# Shaping a nanobody against mannose-6-phosphate isomerase

Target, mannose-6-phosphate isomerase: MKSGSLYKVGDNDQRPWGTWHVLDIGDSHVVKRIVVNPGERLSLQYHNHRSERWTAVSGHGIAEIDGTEHGLQVGHTVDIPLKATHRVSCTGDKPLVFIEIQYGELLDENDIIRLSDDYNRV

Starting nanobody, numbered sequentially along the chain: QWQLVESGGGLVQAGGSLRLSCTASGFIFSSAFAGWYRQTAGNEREWVAFILTSGSSYYADSVKGRFTISRDNAKNTVYLQMNSLKPEDTAVYYCAAFPRDATRMSWGQGTPVTVSS

Predicted complex (target, then binder):
């Protein structure tokens, strides 16, 4: 069954940690802008059907990918392989902004498994 | 909750060295990344350095080659060794940490550093 949660250009969400916006969609990719507010972080998560590439364009942060931390400064790029656990933290005094390129056979905002919620239930 | 206490600030002449310390309590320090920021009067706080849980470190361009961040997990402490100090390094220096279980960074109270010419 096809997912009813496929992306559209202009899709967005506002969260306490920041925002995301879909900027472009093609047959095999989605481009999002992610904004993380100073001192905030996203939940630890992974995706079953997509890989991602992040490029920082403003601010400073730390990406955790499969338990390994990577610095994110303007121009720095990280790759998030399929099923790799990841999260991002804004460590600067201004928002961290990065461009996320998603690629894979199924690109759907509902393709997300959040590990932080499972961890905190114990 | 989480506490960070900086120390080691003071007055030093240009070209000199100073070592800042920041001691953490209330969280598992070895699983947190930590960093240093600074703020001059009338300006926004700026990032100086970060150290990851692995010990890998990252620096702002303005301090590369002069400052070294390090950590001692047994003492719950992060350090900033500041060498070849310039008057432009004059600021209040703040320690920060991001504990693994936190959704927000924690900050220290700041320690002033004055570099005289």

All structures and binding outcomes here are computed predictions, not measurements.

## The CDR loops and the target's charged residues

Problem: How does R100P/R104S, in CDR3, compare with the starting baseline?

Solution: It ranks worse. The arginines form salt bridges with target E64 and E40, respectively, which neither replacement can make. That loss may matter, but the design has no reliable pose to inspect.

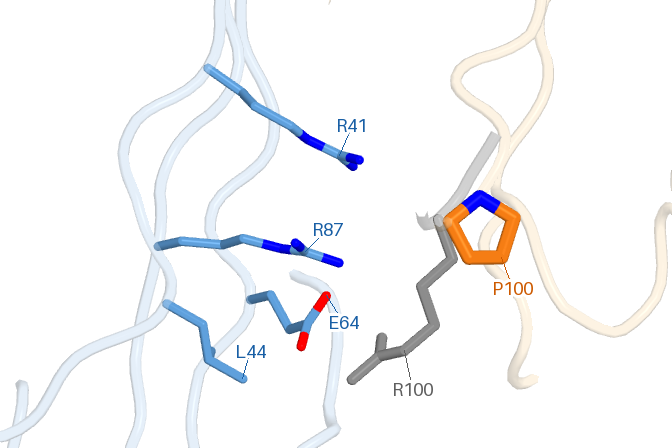
R100P near target R41, E64 and R87, with the old side chain gray, the new one orange and target residues blue. Only one of the repeated predictions is pictured each time, with dashes for its possible hydrogen bonds; the text counts only contacts that most of the models share.

Problem: What does the conservative CDR3 mutation D101E do?

Solution: Predicted affinity decreases. D101 only grazes target Y119, and the glutamate design cannot be placed with confidence, so the contacts leave the drop unexplained.

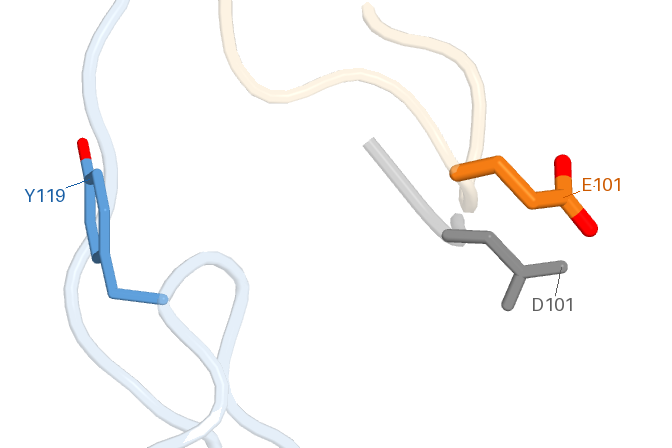
D101E beside target Y119.

Problem: How does T53H/D101N, spanning CDR2 and CDR3, fare?

Solution: It scores below the baseline, with no dependable pose. T53 rests against target E69 and hydrogen-bonds to it, an arrangement a bulkier histidine may disrupt. Removing the charge at binder position 101 could also contribute.

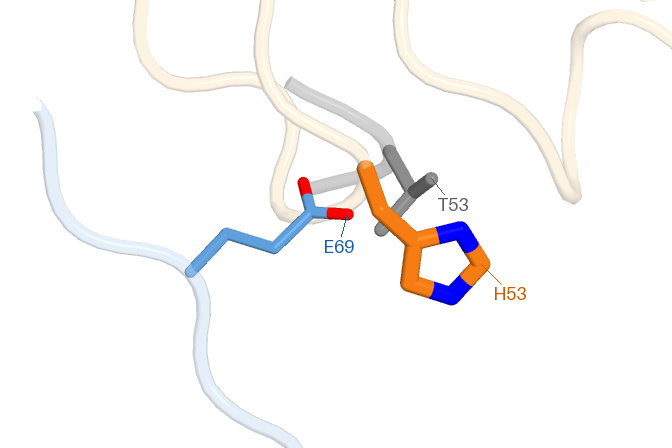
T53H overlaid on the earlier pose, beside target E69.

Problem: What follows from R100Y in CDR3?

Solution: The design ranks far better and becomes the baseline. R100 forms a salt bridge with target E64 but sits near the similarly charged target R87. Tyrosine keeps the backbone hydrogen bonds to target R41 and R87 and lies against R87, so relief of repulsion plausibly outweighs the lost bridge. Binder F33 also trades contact with target T91 for E64 and E69, and binder W47 gains a backbone hydrogen bond to target D93.

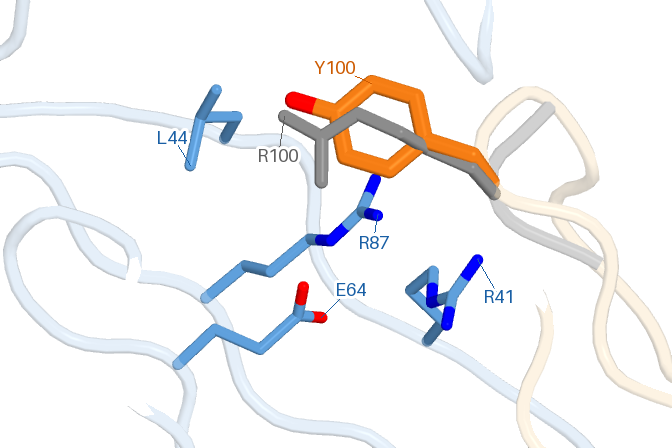
R100Y among target R41, L44, E64 and R87.

Problem: Where does the CDR1 mutation F33D rank?

Solution: Far below the baseline. The F33 ring covers target I62, E64 and E69. Aspartate gives no trustworthy pose, probably because it removes nonpolar surface and brings negative charge near two glutamates.

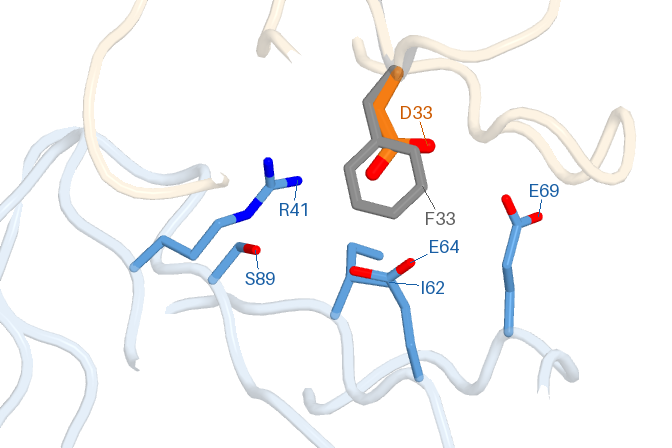
F33D overlaid on the earlier pose, near target I62, E64 and E69.

## CDR3 along the target's G39 to R41 loop

Problem: What is the effect of A34V/M105L, in CDR1 and CDR3?

Solution: Predicted affinity increases, and both mutations enter the baseline. Binder position 34 has no lasting target contact before or after, while L105 keeps methionine's packing and backbone hydrogen bond with target G39. Binder F98 gains contact with target T91, and binder Y100 stops packing against target R87. The loops may settle differently, but neither mutation can be credited alone.

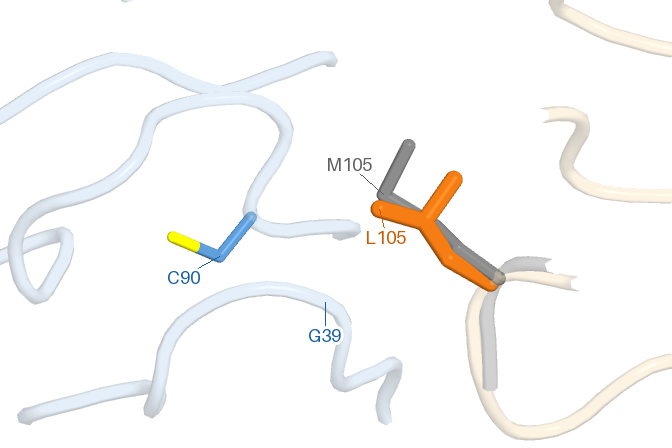
M105L beside target G39 and C90.

Problem: How does Y100R/D101R, in CDR3, compare?

Solution: It ranks far worse and has no reliable pose. Y100 makes backbone hydrogen bonds to target R41 and R87, whereas D101 has no consistent partner. The added positive charges may be repelled by those target arginines.

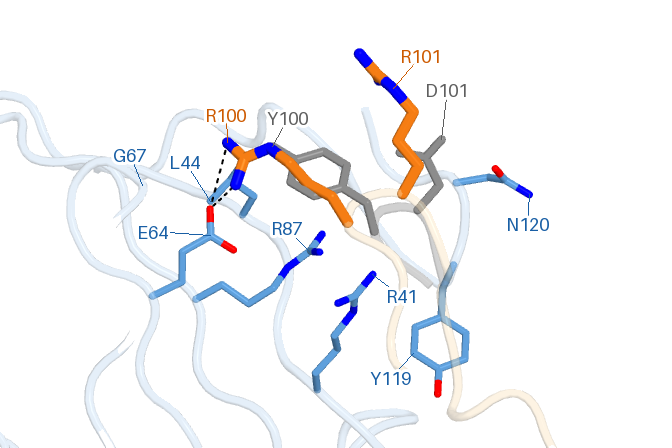
Y100R/D101R near target R41, E64, R87 and Y119.

Problem: What about Y100R alone?

Solution: It scores far below the baseline. Arginine regains the salt bridge to target E64, but again approaches the charge of target R87 and here lacks the backbone hydrogen bond to target R41. Binder F33 loses contact with target E64, and binder S54 its hydrogen bonds to target E69. The salt bridge seems not to repay these costs.

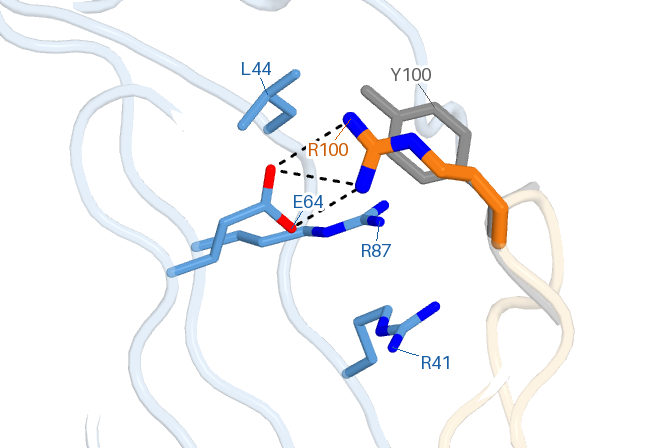
Y100R among target R41, L44, E64 and R87.

## The CDR2 and CDR3 packing surfaces

Problem: How does L52Y/F98W, in CDR2 and CDR3, rank?

Solution: Far lower. L52 fits against target I62 and E69, and F98 against target G39, E40, R41, S89 and T91. Larger side chains may crowd either site, though the new pose is too uncertain to tell.

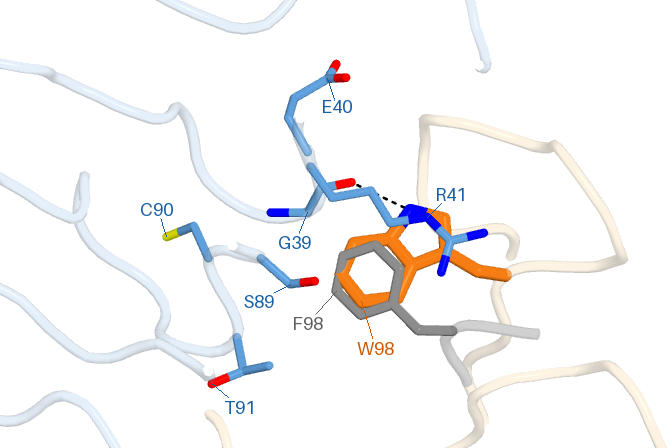
F98W near target G39, E40, R41, S89 and T91.

Problem: What does L52I/Y58I do in CDR2?

Solution: Predicted affinity decreases sharply. I52 retains leucine's contacts with target I62 and E69. Y58, however, spans target I62, G71 and Q73, while I58 merely brushes target T91. Binder S54 also loses a hydrogen bond to target E69. Losing the broad ring is a likely cause, although the mutations are not tested separately.

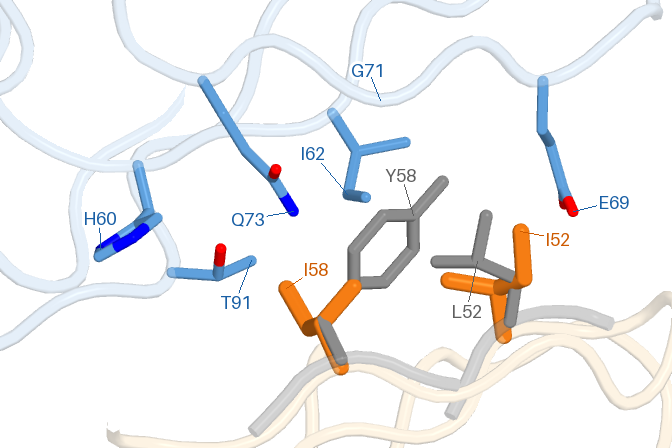
L52I/Y58I near target I62, E69, G71, Q73 and T91.

Problem: Where does P99D/L105G, in CDR3, place the design?

Solution: It ranks far worse, without a convincing pose. P99 makes a backbone hydrogen bond to target R41, and L105 both bonds to and packs against target G39. Removing proline and adding glycine may loosen the loop that positions these bonds.

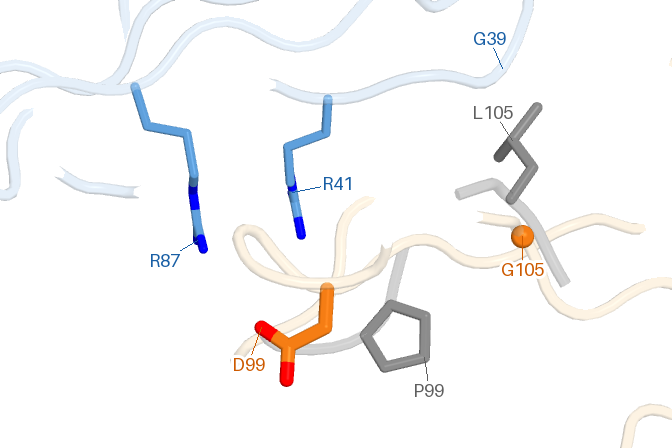
P99D/L105G overlaid on the earlier pose, near target G39, R41 and R87.

Problem: How does S54Y, in CDR2, fare?

Solution: It ranks about level with the baseline, which keeps serine. Tyrosine exchanges serine's hydrogen bonds to target E69 for packing against that residue, and binder Y58 loses contact with target Q73. Gains and losses appear to cancel.

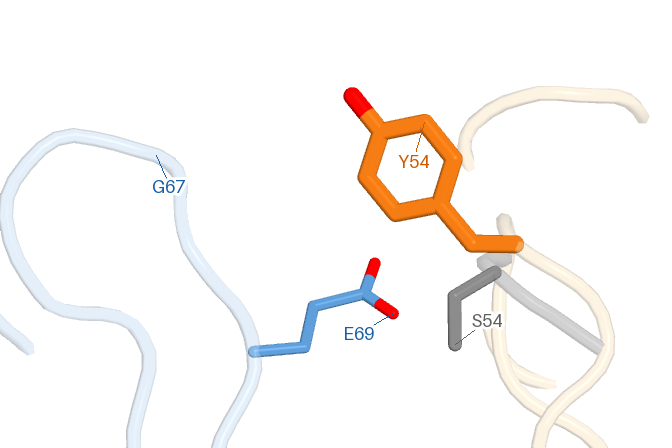
S54Y beside target G67 and E69.

Problem: What does F98W do by itself in CDR3?

Solution: The design scores far lower. Tryptophan touches the same target residues as phenylalanine, while binder W47 loses its packing against target D93. This may reflect a shifted fit, but the contacts do not explain so large a drop.

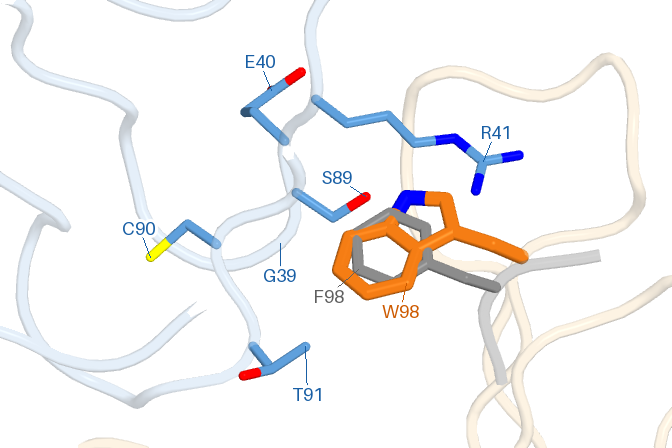
F98W among target G39, E40, R41, S89 and T91.

Problem: How does the CDR2 mutation L52F compare?

Solution: It ranks far worse and cannot be placed reliably. Leucine nestles against target I62 and E69, where an aromatic ring may be too bulky, a reading consistent with the design containing L52Y.

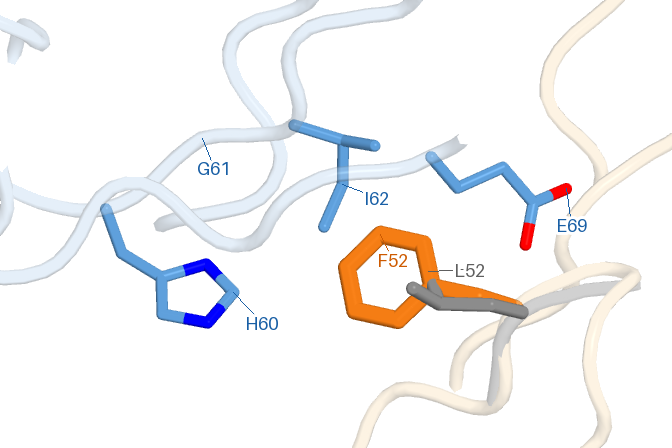
L52F overlaid on the earlier pose, near target H60, I62 and E69.

## Around the target's glutamates

Problem: What comes of F33M/D101E, in CDR1 and CDR3?

Solution: The design scores above the baseline and replaces it. M33 keeps phenylalanine's contacts with target I62 and E69 but not E64, and binder S54 loses its hydrogen bonds to target E69. Neither D101 nor E101 engages the target steadily, so the contacts offer no clear explanation. Flexible methionine may fit better, but although D101E alone ranks worse in the starting design, its effect here is not isolated.

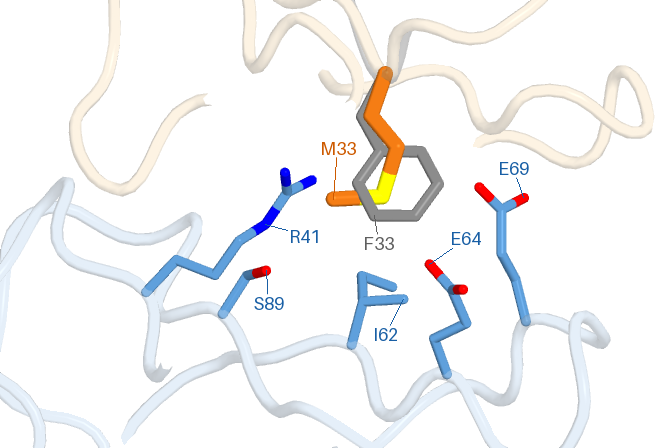
F33M near target I62, E64 and E69.

Problem: How does S54M/R104D, in CDR2 and CDR3, fare?

Solution: Predicted affinity decreases greatly, and no dependable pose emerges. S54 now only skims target E69, but R104 lies against target E40 and forms a salt bridge with it. Aspartate would probably turn that attraction into repulsion, though S54M may contribute too.

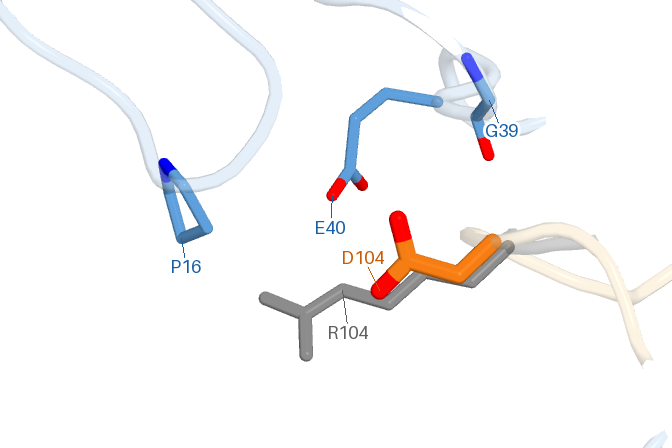
R104D overlaid on the earlier pose, near target P16, G39 and E40.

## The whole interface

The best design carries F33M/A34V/R100Y/D101E/M105L. It ranks far above the start, and its interface is predicted with moderate confidence.

Final sequence: QWQLVESGGGLVQAGGSLRLSCTASGFIFSSAMVGWYRQTAGNEREWVAFILTSGSSYYADSVKGRFTISRDNAKNTVYLQMNSLKPEDTAVYYCAAFPYEATRLSWGQGTPVTVSS

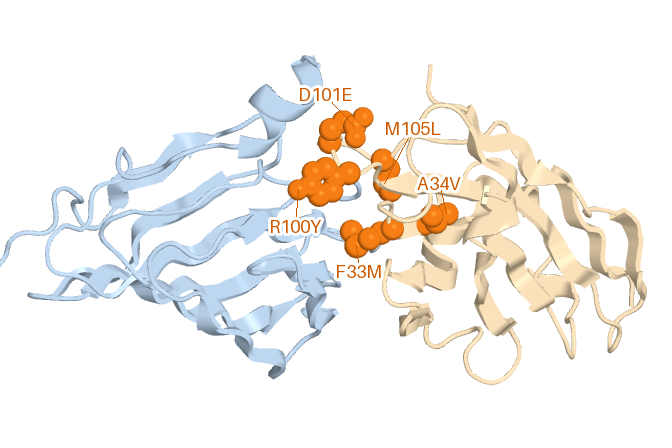
The final complex, with the target pale blue, the binder pale orange and side chains that differ from the start as orange spheres.

The predictions favor a CDR3 that makes backbone hydrogen bonds to target G39, R41 and R87. The clearest preferences in this binder loop are tyrosine over arginine at 100 and phenylalanine over tryptophan at 98. Paired mutations suggest, less directly, keeping proline at 99, leucine at 105 and an arginine at 104 facing target E40.

Over target I62 and E69, the predictions favor nonpolar binder side chains: methionine or phenylalanine at 33 and leucine at 52. Beside them, binder T53 supplies hydrogen bonds and Y58 a broad ring, while position 54 accepts serine or tyrosine. Binder framework residues Y37, W47 and F50 meet the target's T91 to D93 loop, but their preferences are untested.

The changes to avoid, by these predictions, are aspartate at binder position 33, arginine at 100, larger aromatic side chains at 52 and 98, and probably an acid at 104.